User: The target is an antibiotic biosynthesis monooxygenase from Actinomycetes: MDHFPATGGPNRRYRWRTIRQWASSGTGSRLYHRRRALTRLPQAVVGRAADERRGAGFVVVFINKLTVIGAEEDLERIYASVAEFMLTQPGLIRYQLVRSTKDPKTYFNVAEWENEESFKRSLAEPEFRKRLSELDGVIKGEPHLSEVVQQGAPAGA

The starting design is a 64-residue minibinder: DQVVLDYLFSAGHDPEGKRRFAEAWLAEDPDSELAPRLLALLDAGDRAGADATVAQMIQDWANS

This is the structural model for those sequences.
Amino acid sequence: MDHFPATGGPNRRYRWRTIRQWASSGTGSRLYHRRRALTRLPQAVVGRAADERRGAGFVVVFINKLTVIGAEEDLERIYASVAEFMLTQPGLIRYQLVRSTKDPKTYFNVAEWENEESFKRSLAEPEFRKRLSELDGVIKGEPHLSEVVQQGAPAGA
Amino acid sequence: DQVVLDYLFSAGHDPEGKRRFAEAWLAEDPDSELAPRLLALLDAGDRAGADATVAQMIQDWANS
Repeated sequence: MDHFPATGGPNRRYRWRTIRQWASSGTGSRLYHRRRALTRLPQAVVGRAADERRGAGFVVVFINKLTVIGAEEDLERIYASVAEFMLTQPGLIRYQLVRSTKDPKTYFNVAEWENEESFKRSLAEPEFRKRLSELDGVIKGEPHLSEVVQQGAPAGA
Repeated sequence: DQVVLDYLFSAGHDPEGKRRFAEAWLAEDPDSELAPRLLALLDAGDRAGADATVAQMIQDWANS
């Protein structure tokens, strides 16, 4: 039984004037580091966000599809600057910039945040907007803030 | 609120992008005072006033 055929050539072009867009870039941060001792607390927060808790705060996953409309090397350079700021923000769990293997003009920013409040507070910082604005004319973004509805990992990883 | 994300991450910061932001904001909150002010500032070509008004709208959104 075949349900979700993967189809979808976005053959749409944004034909308007240059739409300035933002992107987040950078290596996803793995904050699960070198705990010297064995894990002291259950549920240590690691770079892969696996949050099964309820009630206190809901992990959100920000996903932005970035279509390059300017120079690709400019995207990655400027995005590193955005990521440097983002990585200083409380609540960021992990940050990745990835590129489609079939379309080198398509990137995705995937950022996991501890809760929506920390995500929103970070976006209100003028420094964030300042760095984001350097991507104007370089990319066009399609942002989505998402909740985790399903997750898992292989047993024993 | 998707309206803020669209402005920050998909629409430019130019006057046209700010207009789309204000119009989308009003569609979700018809009682907004700041969105009509932003539109008026954009109509007047007051870019500094428009920038400041957008910043205030985003700050209010983040604090809500």

Where do they meet?

Model: All structures and binding effects here are computed, not measured. The site spans a helical stretch of the target, including F119, K120, L123, R129, L132 and S133, and strand residues such as F62 and P143. The binder's first helix lays L5, L8 and F9 against its largely nonpolar parts, with H13 in the following loop. The fourth helix adds I58, W61 and A62.

User: What does H13Y do in the first round?

Model: It is predicted to be neutral, so the starting design remains the baseline, the best so far. Histidine rests against the target's S133. Tyrosine also reaches L132 as the binder repositions, but the extra contact brings no evident gain.

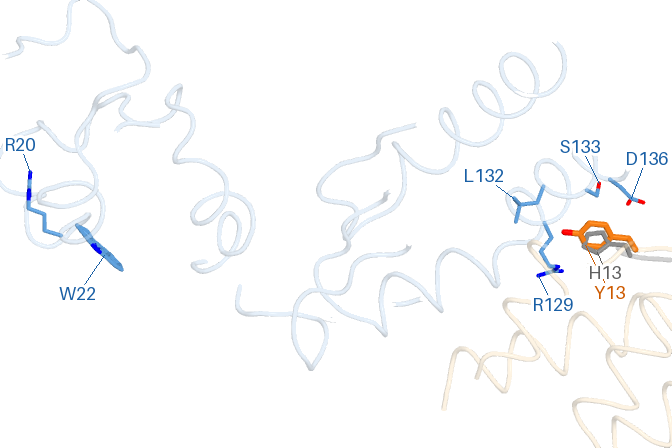
H13Y near the target's L132, S133 and D136, with the old side chain gray, the new one orange and target residues blue. The close-ups each come from a single predicted structure, whose polar contacts are dashed; only those that persist from model to model count as bonds in the text.

User: How about S10A, in the same loop?

Model: Predicted affinity rises, and S10A enters the baseline. Serine only grazes the target's G141 and P143, whereas with alanine the binder settles differently and forms a backbone-to-backbone hydrogen bond with G141. A methyl group cannot make that bond itself, so removing the hydroxyl may help the loop sit against the strand.

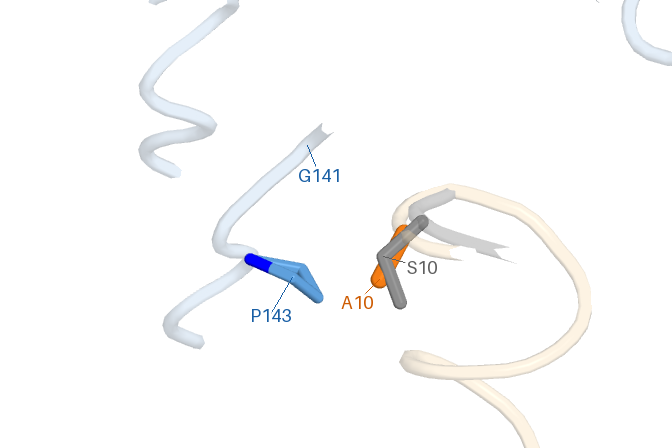
S10A by the target's G141 and P143, with the old binder laid onto the new pose.

User: And A62I, in the fourth helix?

Model: This change is predicted to weaken binding. Alanine lies against the target's K120, and isoleucine adds L123 and A124. The binder moves, its F9 gaining the target's F119 while its I58 loses A124. The extra bulk may disturb how the helix seats.

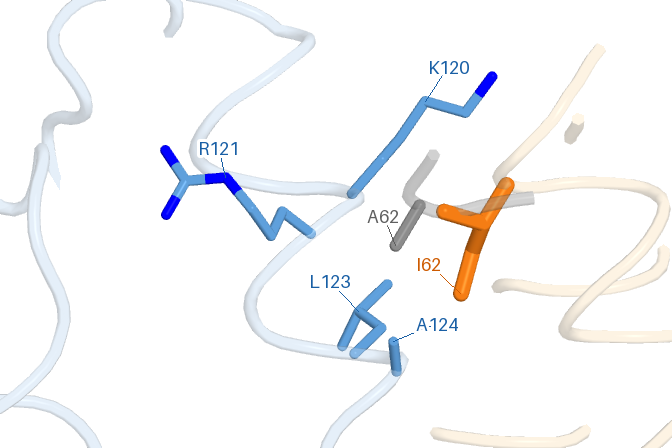
A62I with the target's K120, R121, L123 and A124.

User: What comes of L8T, in the first helix?

Model: Predicted affinity holds about level, and leucine stays. It touches the target's L123, R129 and L132, while the shorter, more polar threonine keeps only L123. The binder's I58 picks up R129, which may compensate.

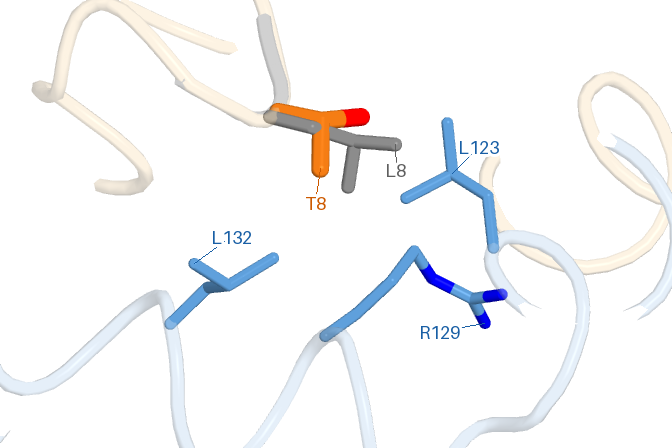
L8T with the target's L123, R129 and L132.

User: What about L5F, a turn earlier?

Model: That design is predicted to bind more weakly. Leucine nestles among the target's F62, F119 and P143. Phenylalanine keeps F119 and P143 and gains L123 and L145, but gives up F62, and the binder's I58 loses A124. Both side chains are hydrophobic, so the rigid ring's shape probably suits this patch less well.

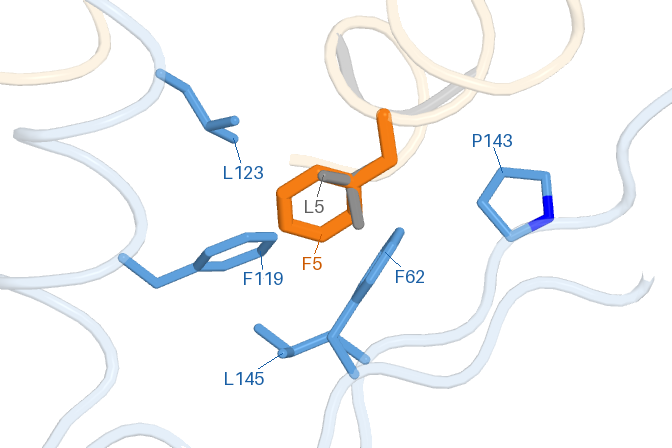
L5F among the target's F62, F119, L123, P143 and L145.

User: How does D1M fare, at the N-terminus?

Model: It is expected to enhance affinity, and it joins S10A in the baseline. Aspartate puts a negative charge near the target's E116, also negative. Methionine makes no lasting contact in the adjusted pose, so the likely benefit is relief from repulsion.

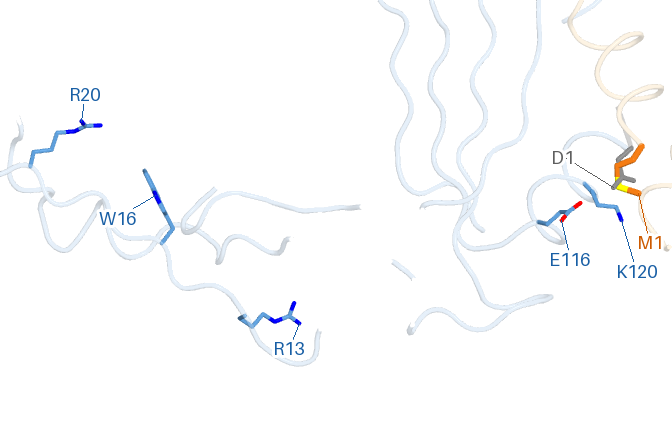
D1M with the target's R13, W16, R20, E116 and K120.

User: Does L26R, in the second helix, matter?

Model: Predicted affinity is essentially unchanged, and the baseline stands. The binder moves, but neither leucine nor arginine steadily touches the target, so the new charge has no apparent partner there.

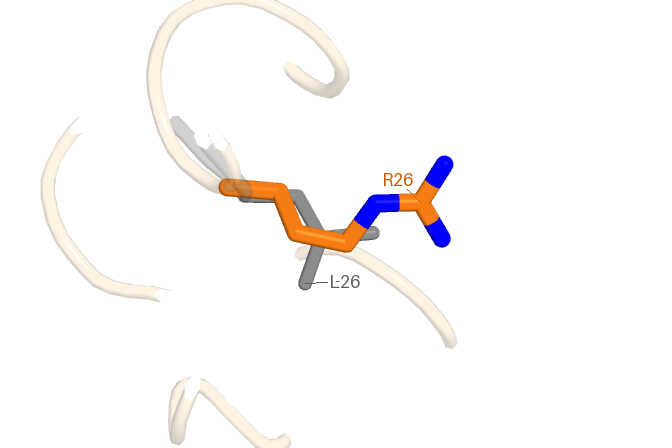
L26R, with no target residue close enough to draw.

User: What happens with H13R?

Model: Predicted affinity falls. In the current baseline, histidine lies against the target's S133 and D136, hydrogen bonding to D136 through both backbone and side-chain interactions. Arginine keeps S133, forms a salt bridge with D136 and bonds to L132's backbone, but the binder shifts and its L8 loses L132. Charge pairing apparently cannot replace the ring's fit.

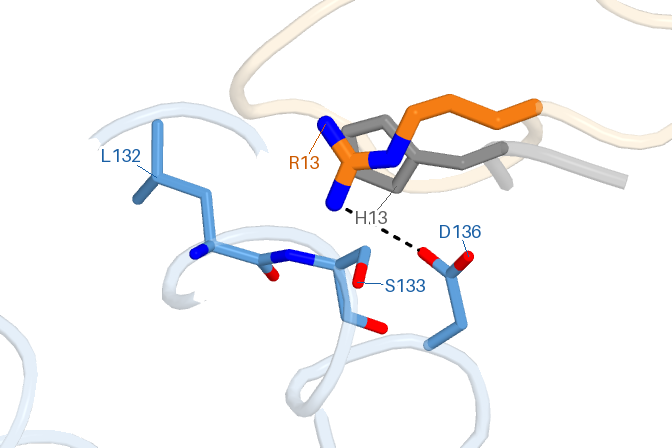
H13R with the target's L132, S133 and D136.

User: And A11I, in that loop?

Model: The change is predicted to be neutral and is not kept. Alanine touches the target's I139, while isoleucine finds no steady partner once the binder readjusts. The alanine contact may contribute little.

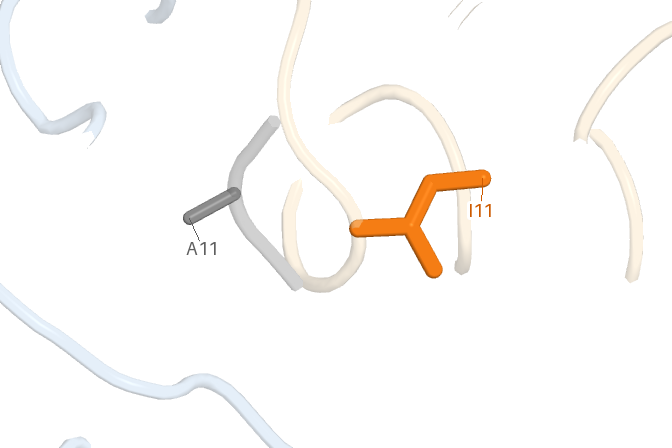
A11I, with the old binder laid onto the new pose and no target residue near enough to draw.

User: What does A62L do?

Model: It is expected to reduce affinity. Leucine adds the target's A124 to alanine's contact with K120, but the binder is displaced. Its W61 and S64 lose backbone hydrogen bonds with K120, and its L8 loses L132. Together with isoleucine, this suggests that position 62 needs to stay small.

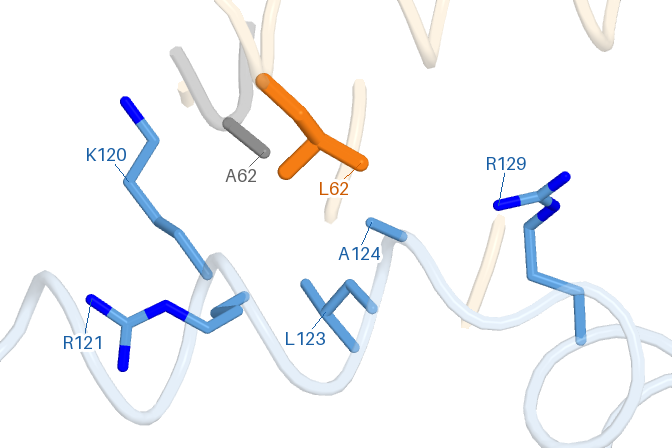
A62L with the target's K120, L123, A124 and R129.

User: How about I58Y, in the same helix?

Model: It is predicted to be deleterious. Isoleucine meets the target's A124, and tyrosine extends to R129 as well. The interface rearranges: the binder's F9 gains the target's N64 and G141 but leaves L123, and its H13 loses S133 and a backbone hydrogen bond with D136. The large ring may tilt the binder away from the target's helices.

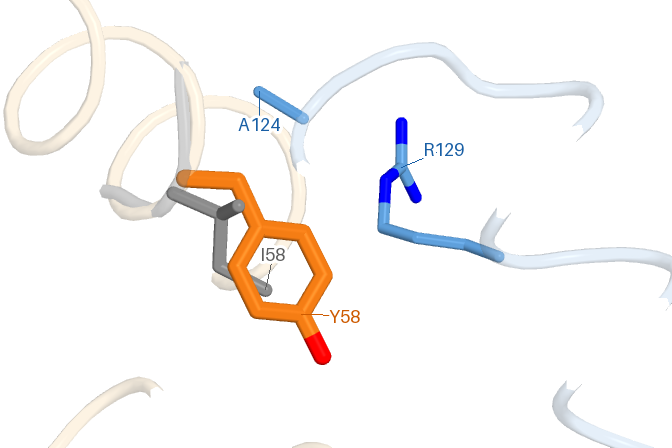
I58Y by the target's A124 and R129, with the old binder laid onto the new pose.

User: What is the effect of H13N?

Model: Binding is predicted to weaken. Asparagine can mimic some of histidine's hydrogen bonding, yet here the D136 bonds vanish and it only brushes the target's L132 and S133. A small polar group seems insufficient.

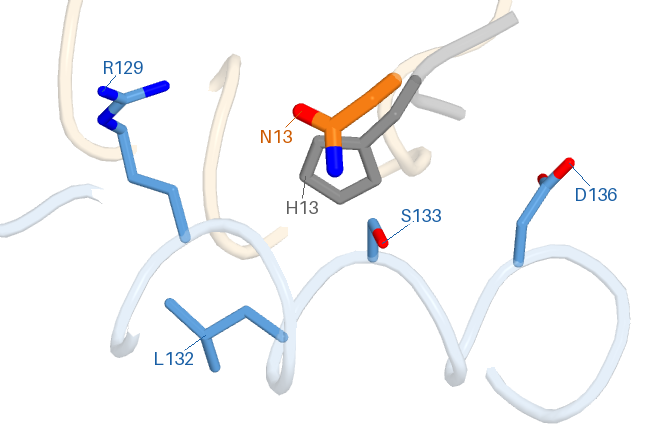
H13N with the target's R129, L132, S133 and D136.

User: And Q59N, in the fourth helix?

Model: Predicted affinity hardly moves, so glutamine stays. Both amides merely skim the target's A124. The binder's L8 loses L132 and its S64 loses the backbone bond with K120, suggesting that those losses alone are tolerable.

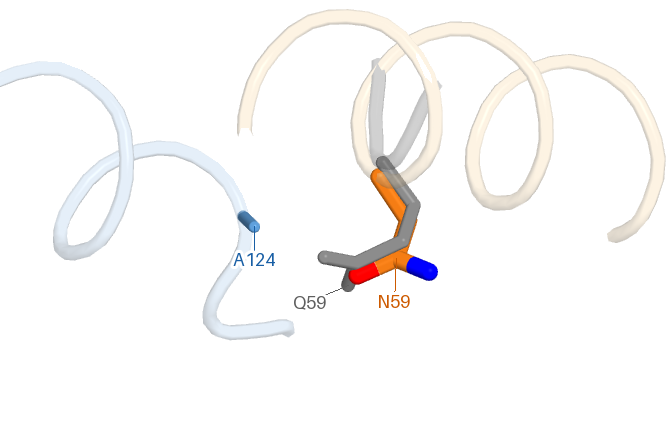
Q59N near the target's A124.

User: What does D6I bring to the first helix?

Model: It is predicted to be neutral, leaving the baseline as it is. Aspartate and isoleucine each make only glancing contact with the target's P143, despite some movement of the binder. Unlike at position 1, there is no apparent repulsion to relieve.

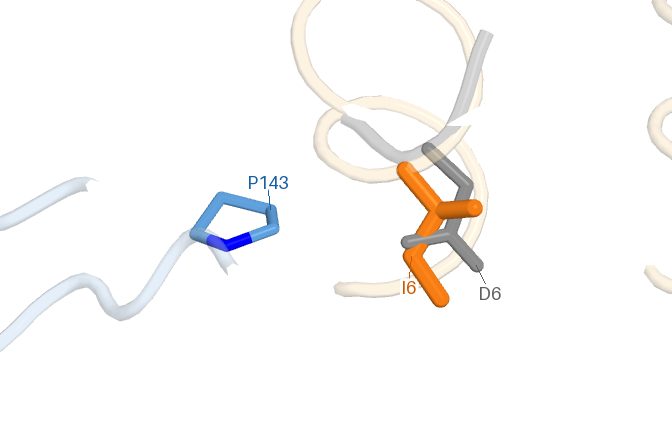
D6I near the target's P143.

User: How does H13K compare?

Model: The design is predicted to bind more weakly. Lysine retains histidine's contacts with the target's S133 and D136 and the backbone hydrogen bond, and it forms a salt bridge with D136. The binder moves and its L8 again loses L132, but the contacts do not clearly explain the result. A flexible chain may brace the loop less well than a ring.

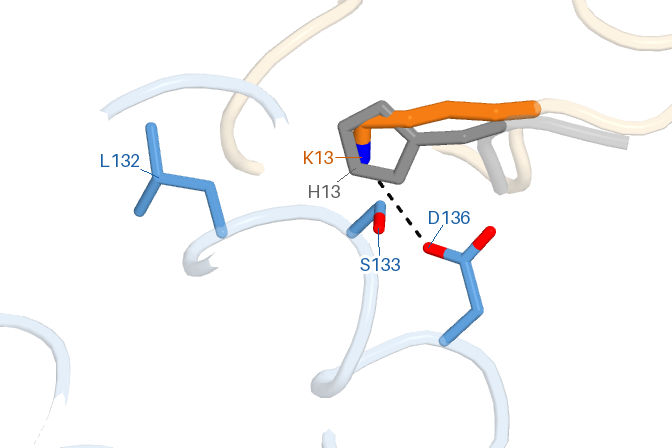
H13K with the target's L132, S133 and D136.

User: What about A11L?

Model: No real difference in affinity is predicted, and alanine remains. Like isoleucine, leucine loses the target's I139 as the binder resettles. Extra hydrophobic bulk finds nothing to bury against here.

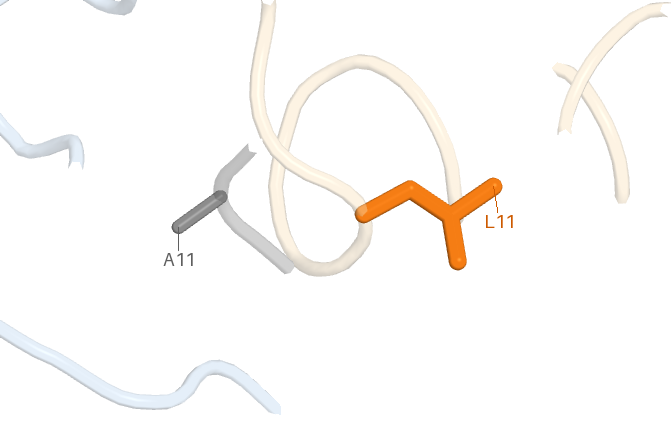
A11L, with the old binder laid onto the new pose and no target residue within drawing range.

User: And A10K?

Model: Predicted affinity stays about the same, so it is not adopted. In this baseline, alanine only skirts the target's strand from I139 to G141, along with P143, while lysine leans on P143. Position 10 evidently has room, so the earlier gain probably does not come from small size.

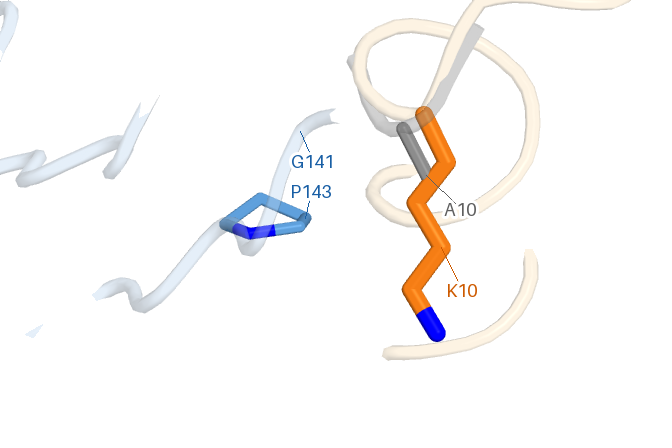
A10K by the target's G141 and P143.

User: What does Q2Y do, at the start of the first helix?

Model: It is predicted to be neutral, and glutamine is retained. Glutamine hydrogen bonds to the backbone of the target's P143. With the binder repositioned, tyrosine bonds to L145's backbone instead, seemingly an even trade along the strand.

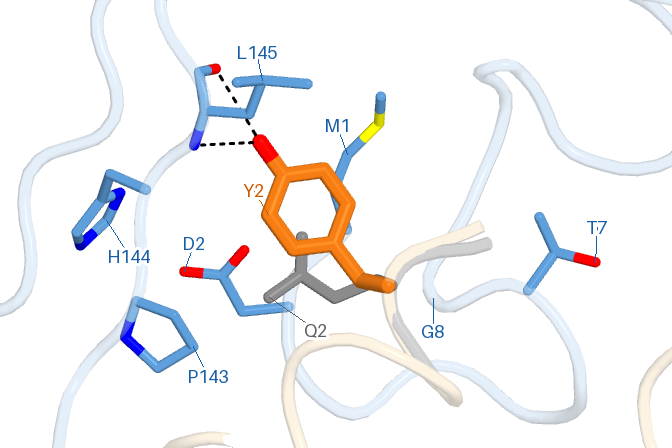
Q2Y with the target's P143, H144 and L145.

User: How does H13G turn out?

Model: Predicted affinity falls. Without a side chain, position 13 loses the target's S133 and the hydrogen bonds with D136, which it now scarcely reaches. Glycine may also loosen the loop.

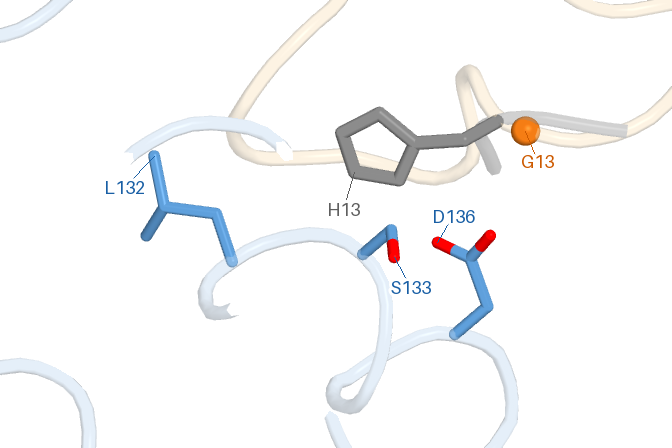
H13G with the target's L132, S133 and D136.

User: Which design is best overall?

Model: The baseline carrying S10A and D1M is predicted to bind far more tightly than the starting design, and its interface is modelled with confidence.

Its sequence is: MQVVLDYLFAAGHDPEGKRRFAEAWLAEDPDSELAPRLLALLDAGDRAGADATVAQMIQDWANS

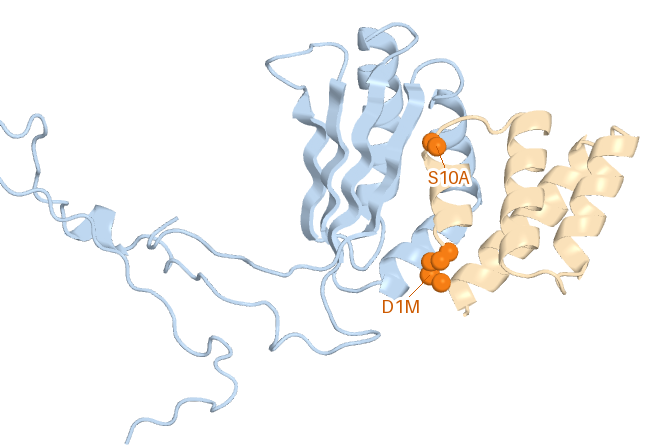
The final complex, with the target pale blue, the binder pale orange and the side chains that differ from the start as orange spheres.

User: What does this target want from a binder?

Model: The predictions favor a hydrophobic center, with the binder's L5, L8, F9 and W61 covering the target's F62, F119, L123, L132 and P143. Leucine is preferred over phenylalanine at 5, while 8 tolerates threonine. F9 and W61 are never varied, so their importance is inferred from contacts alone.

At the edges, the predictions favor a hydrogen-bonding side chain at 2 and a ring at 13, by the target's S133 and D136. Histidine there outperforms arginine, lysine, asparagine and glycine, while tyrosine matches it in the starting design. Position 10 prefers alanine to serine and also accepts lysine, and position 1 does better uncharged.

They argue against a negative charge near the target's E116, and against bulk beyond isoleucine at 58 or alanine at 62, where the binder meets K120 and A124. Added contacts at those positions come with losses elsewhere and lower predicted affinity.